User: The target is the sulfurtransferase complex subunit TusC from Buchnera aphidicola: MNKIAFIFSHSPHGTSLGREGLDSIFGLSSVFQKISVFFINDGVLQLIKNYKSTNILSRDYTPAFSILSMYDIKEFYCCKSSLKNRGLHNYTRFILNITILDAYLLRLKLDNVDLIINF
The starting minibinder is: MSAIIYITKGLKAVLLPKDDEMEEVVKKYEGKGLSENALYTIAAALLIKDGKITEDSPAVFKVIPKEESDKEIDELLGL

The two are predicted to dock like this:
Amino acid sequence: MNKIAFIFSHSPHGTSLGREGLDSIFGLSSVFQKISVFFINDGVLQLIKNYKSTNILSRDYTPAFSILSMYDIKEFYCCKSSLKNRGLHNYTRFILNITILDAYLLRLKLDNVDLIINF
Amino acid sequence: MSAIIYITKGLKAVLLPKDDEMEEVVKKYEGKGLSENALYTIAAALLIKDGKITEDSPAVFKVIPKEESDKEIDELLGL
Repeated sequence: MNKIAFIFSHSPHGTSLGREGLDSIFGLSSVFQKISVFFINDGVLQLIKNYKSTNILSRDYTPAFSILSMYDIKEFYCCKSSLKNRGLHNYTRFILNITILDAYLLRLKLDNVDLIINF
Repeated sequence: MSAIIYITKGLKAVLLPKDDEMEEVVKKYEGKGLSENALYTIAAALLIKDGKITEDSPAVFKVIPKEESDKEIDELLGL
């Protein structure tokens, strides 16, 4: 078992799920040979530059996603319809170098991994 | 192939069982500034990789059969 996928499906606000997911990726980065990261539904909001977490008590962890490339994690996928449904189909200022795919291609990618963890 | 759909909405921190094997792995990652939920997620993934947690294991994190995982993934993608 060598390939793991992480799915982010929730907004960075109102929950700690995104931070827990990011921490888990860092903790598992040396354990699996292939790591891929997926942003689906509200999870696409994890990728938005200047997405305001204006609450000083709720620290913005999303810039730490860019550090993942230093850990040889290069497969970042984002759901096309999830962006469109949130008015982001023309947005280009993502915090990561992502590949935007339709649901069918995302499904094929997810079929090719051994373990999936959804946040 | 087994796949896990992990739902992390707070319940895991409250309901995490004390399992000697799980706690041994958690102990290795303590002191790295990780949240408790992240520690147990990492430990679960390591034990699944080693074949020590399966669909039949009594654990807070449930390994779900591929057919159930496929259905959850299809619904998540709107397929």
How does it sit?

Model: Binder helix 2 lays I42, A45 and L46 on a patch around the target's L28, while K49 reaches the target's M1. In binder helix 3, L77 rests against the target's I40, L106 and R107, and D70 and D74 form salt bridges with that arginine. All structures and binding effects here are computed, not measured.

User: What do P17A, L34F and G78E do together?

Model: The mutant comes out ahead in the prediction and becomes the template, the design that further substitutions build on. L34 touched only the target's D23, whereas the broader F34 ring also covers F26 and G27. E78 grazes the target's N41 and N85, and position 17 makes no lasting contact. The ring may help, but its share cannot be separated.

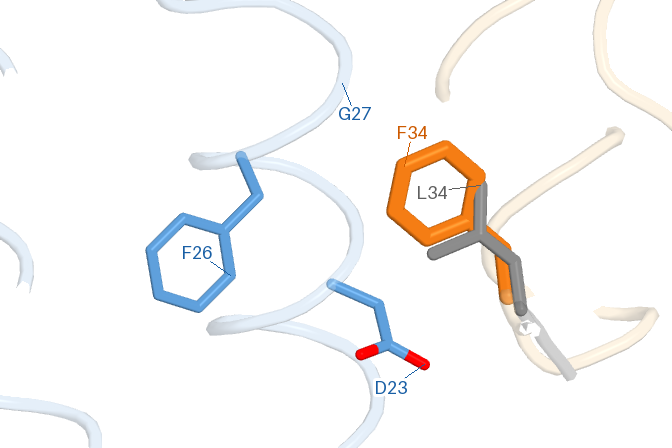
L34F beside the target's D23, F26 and G27, with the old side chain gray, the new one orange and target residues blue. Here and below, any dashes link polar atoms that lie close in one sampled model; only those that persist from model to model count as bonds in the text.

User: And A13L?

Model: It is predicted to bind better and is kept. Neither residue at this strand position holds a target contact, so the effect may be indirect. Elsewhere, binder E78 gains a salt bridge with the target's R86, though L76 and L79 each lose a contact.

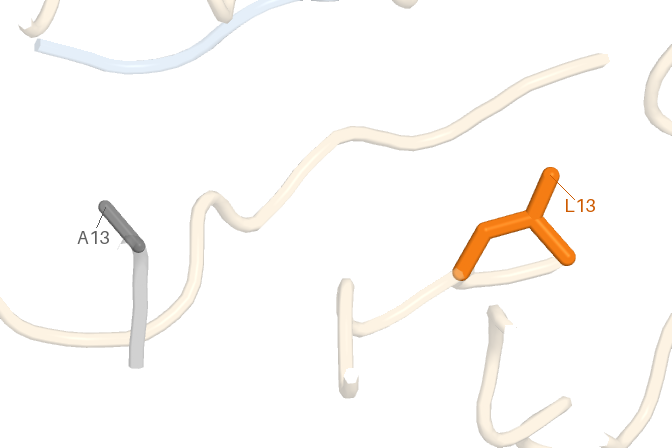
A13L, with the old binder overlaid on the new pose and no target residue close enough to draw.

User: What about K9S, D70S and E78N?

Model: The predicted effect is negative, so the template stays. S9 loses K9's backbone hydrogen bond to the target's D114. S70 and N78 hydrogen-bond to the target's R107 and N41, but the salt bridges to R107 and R86 disappear. Losing both charge pairs may be the cost.

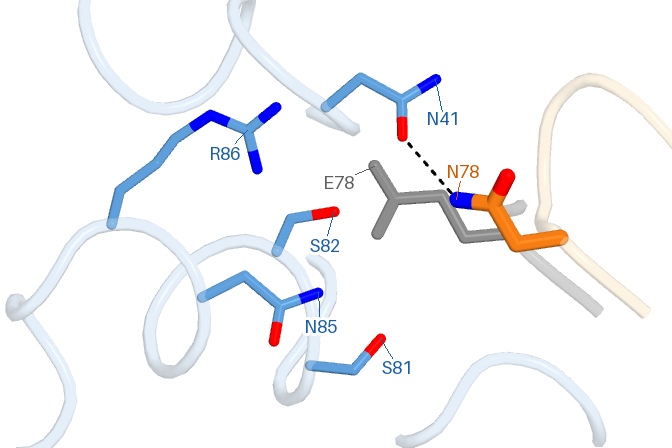
E78N near the target's N41, N85 and R86.

User: How does F61K fare?

Model: It scores above the template and replaces it. This strand position has no stable target contact before or after. Binder L76 picks up the target's I7, but that hardly explains the gain.

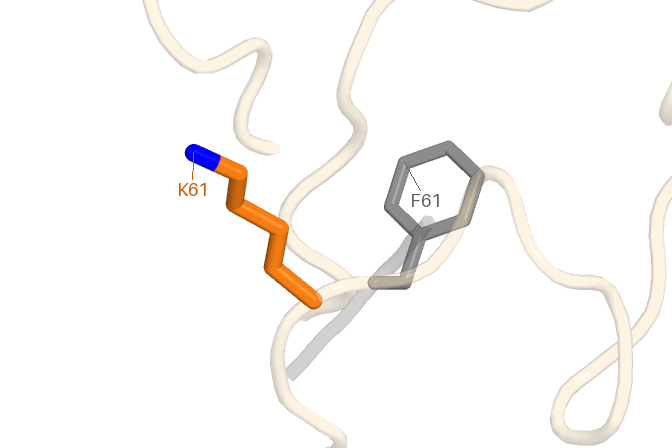
F61K, with no target residue near enough to show.

User: What happens with I42Y, D74Q and L76Q?

Model: This mutant falls behind in the prediction and is dropped. Y42 keeps the target's G27 and L28 but loses S24, perhaps fitting less well than isoleucine. Q74 gives up the salt bridge to the target's R107, and Q76 trades the target's I7 and N41 for a hydrogen bond to N118. Any of these could be responsible.

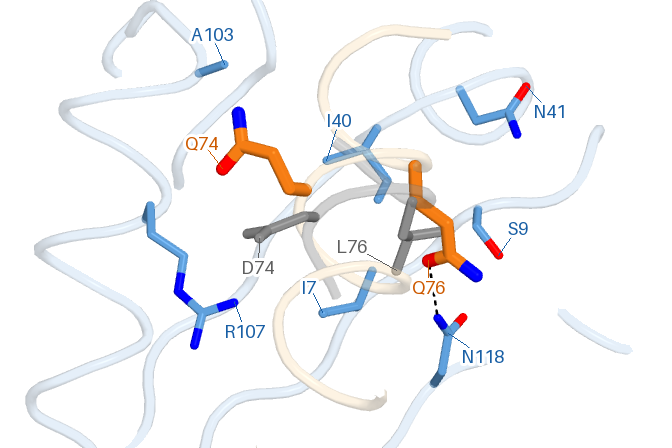
L76Q and D74Q among the target's I7, N41, R107 and N118.

User: And K18R?

Model: The predicted effect is positive, and R18 is carried forward. This loop residue keeps its charge and still makes no persistent target contact. However, binder A3, I4 and I5 gain contacts along the target's strand from I117 to F119, including a backbone hydrogen bond. Why they do is unclear.

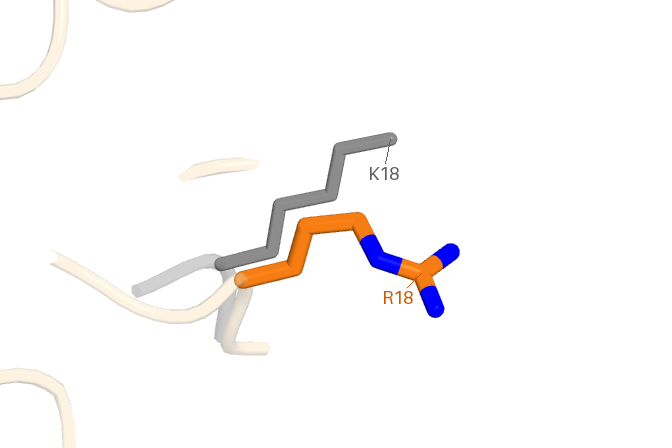
K18R, with no target residue within drawing range.

User: What do A3N, G33R and I48M give?

Model: They score below the template and are discarded. Polar N3 loses alanine's contact with the target's F119, and binder I4 and I5 lose their hold on the same strand, a plausible cause. M48 shifts from the target's M1 to L115, while R33 only brushes its R19 and D23.

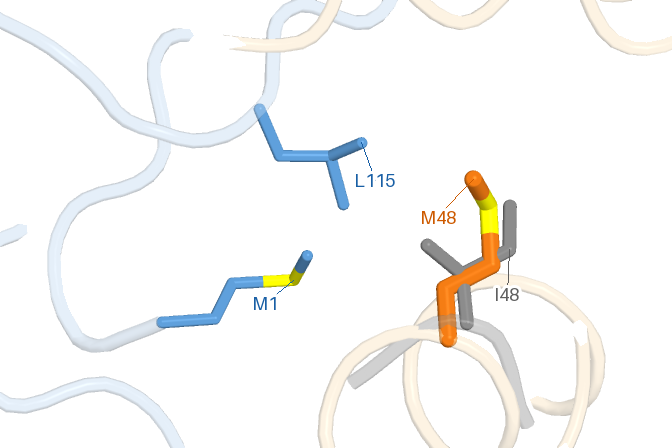
I48M with the target's M1 and L115.

User: How about F34H?

Model: It is predicted to bind worse, so F34 stays. Histidine gains a hydrogen bond to the target's D23 but no longer covers F26 and G27. This suggests that nonpolar coverage is worth more here than a polar bond.

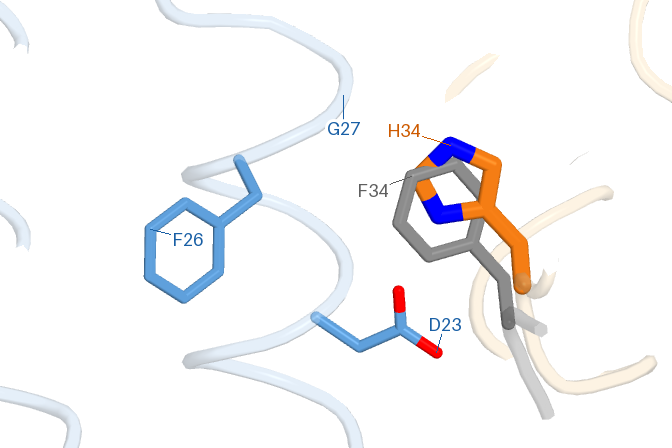
F34H beside the target's D23, F26 and G27.

User: What does I4A do?

Model: It comes out about level in the prediction and is not adopted. I4's backbone hydrogen bond to the target's N118 gives way to glancing contact with I117 and N118, and binder T8 loses bonds too. The large side chain seems dispensable.

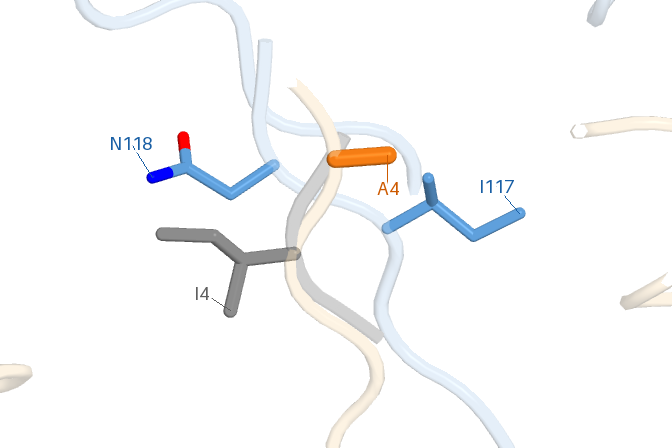
I4A next to the target's I117 and N118.

User: And K49L?

Model: The predicted effect is negative, and lysine is retained. K49 lies along the target's V31 and F32 and hydrogen-bonds to the backbone of M1. Leucine touches the target's F32 and L115, but has no amine for that bond, which probably matters.

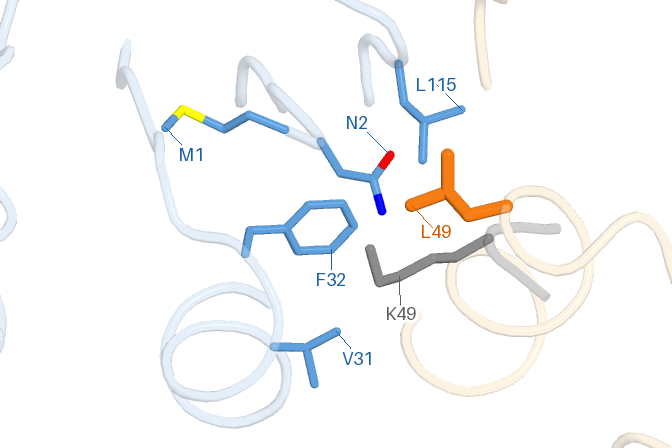
K49L amid the target's M1, V31, F32 and L115.

User: What about A38G, K49W and L79R?

Model: The combination scores below the template and is set aside. W49 reaches the target's N2, F32, D114 and L115, yet also lacks the M1 bond. G38, without a methyl group, only skims the target's E20, D23 and S24. R79 leaves the target's A103 and R107 for a backbone bond to R86. The loss cannot be pinned on one substitution.

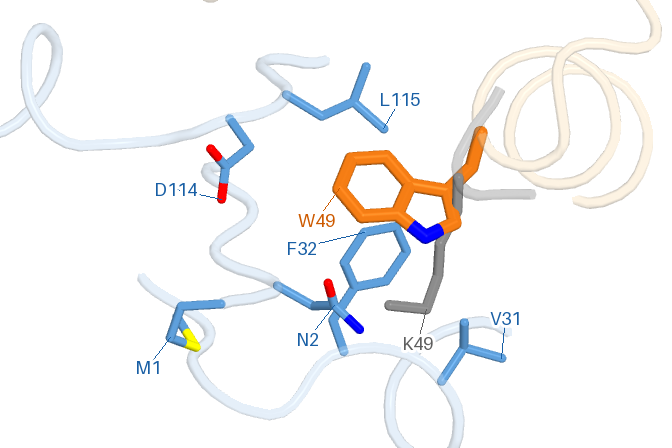
K49W near the target's M1, N2, F32, D114 and L115.

User: How does L79M compare?

Model: Predicted binding is essentially unchanged, so L79 remains. Methionine keeps the target's A103 but loses R107, while binder D70 and E78 gain contacts. Either nonpolar side chain seems to suit this end of the chain.

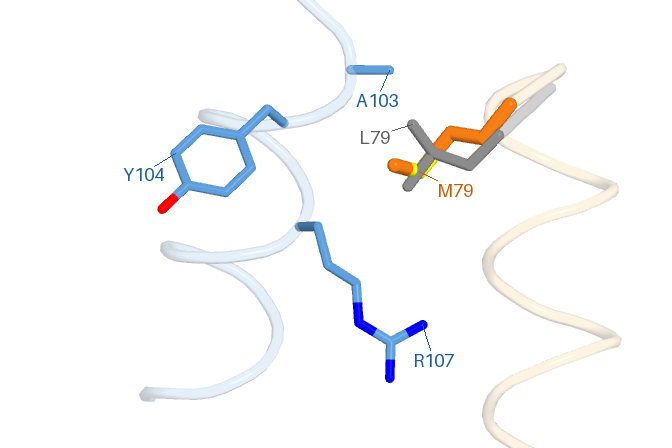
L79M by the target's A103, Y104 and R107.

User: And E78N alone?

Model: It roughly ties with the template, which stays. Here E78 only hydrogen-bonds to the target's N85, and asparagine bonds to N41 instead, apparently an even trade. The earlier setback involving E78N may therefore owe more to K9S or D70S, although that template differed.

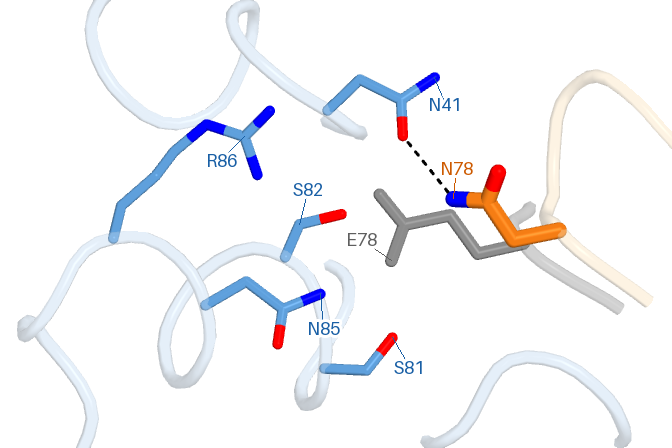
E78N with the target's N41 and N85.

User: What do I4A, D74N and L76E do together?

Model: They come out ahead in the prediction and form the new template. E76 replaces leucine's contact with the target's I40 with hydrogen bonds to S9 and N118, plus a backbone bond to N41. N74 holds the target's R107 by a hydrogen bond instead of a salt bridge, and A4 touches its F119. Since I4A alone was neutral, the helix 3 pair probably helps, perhaps because a carboxylate suits those polar partners.

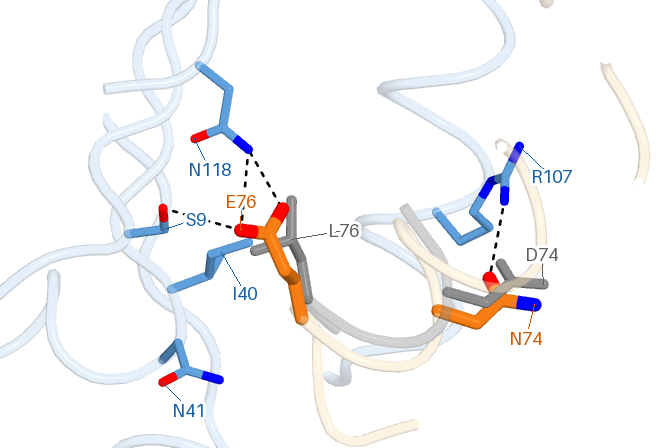
L76E and D74N among the target's S9, N41, R107 and N118.

User: What about L77V?

Model: It is predicted to bind far worse and is rejected. Leucine nestles against the target's I40, L106 and R107, while the shorter valine touches only A103. Binder D70, I73 and N74 all lose their R107 contacts, despite gains at E76. L77 probably anchors helix 3.

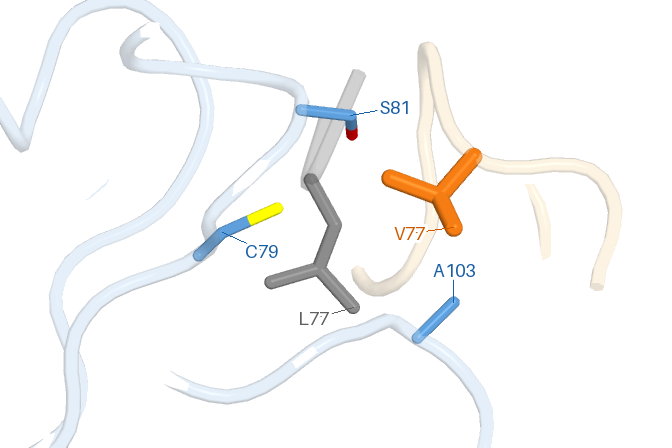
L77V near the target's C79, S81 and A103, with the old binder overlaid on the new pose.

User: And E78K?

Model: The mutant lands behind in the prediction, so E78 stays. In this template, glutamate touches the target's N41, hydrogen-bonds to S82 and N85, and pairs with R86. Lysine merely grazes N41, and the arginine may repel its positive charge.

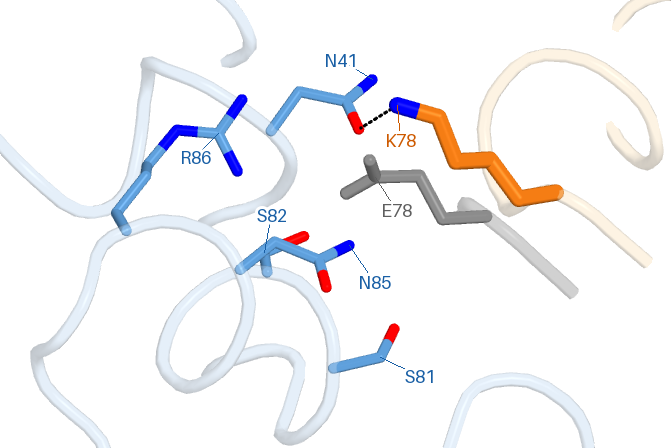
E78K facing the target's N41, S82, N85 and R86.

User: Which design is best overall, and what does this target want?

Model: The best carries I4A, A13L, P17A, K18R, L34F, F61K, D74N, L76E and G78E. It is predicted to bind far better than the start, with a confidently modelled interface.
Its sequence is: MSAAIYITKGLKLVLLARDDEMEEVVKKYEGKGFSENALYTIAAALLIKDGKITEDSPAVKKVIPKEESDKEINEELEL

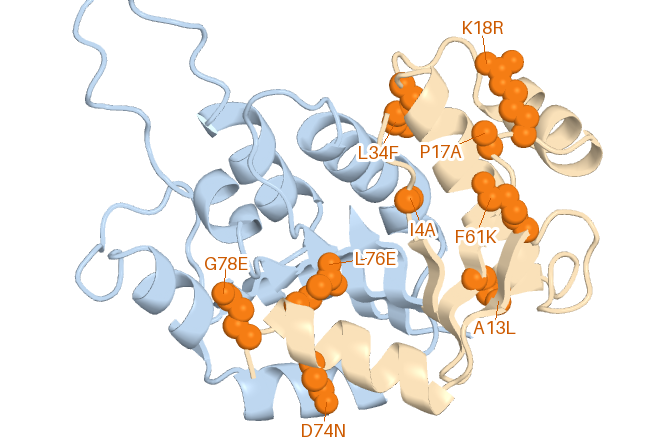
The final complex, with the target pale blue, the binder pale orange and side chains that differ from the start as orange spheres.

The predictions favor leucine at binder position 77 against the target's I40 and L106, phenylalanine at 34 over its F26 and G27, and lysine at 49 bonded to its M1 backbone. The best design also keeps nonpolar I42, A45 and L46 around the target's L28, and pairs the backbone of binder I5 and I7 with its N118 and I116, though neither feature is tested alone.

Around helix 3, the predictions favor acidic or amide side chains: D70 and N74 at the target's R107, E76 at its S9 and N118, and E78 at its N85 and R86. Binder positions 4 and 79 tolerate some change. The substitutions to avoid, by these predictions, are histidine at 34, a hydrophobic residue at 49, lysine at 78 and, above all, the shorter valine at 77.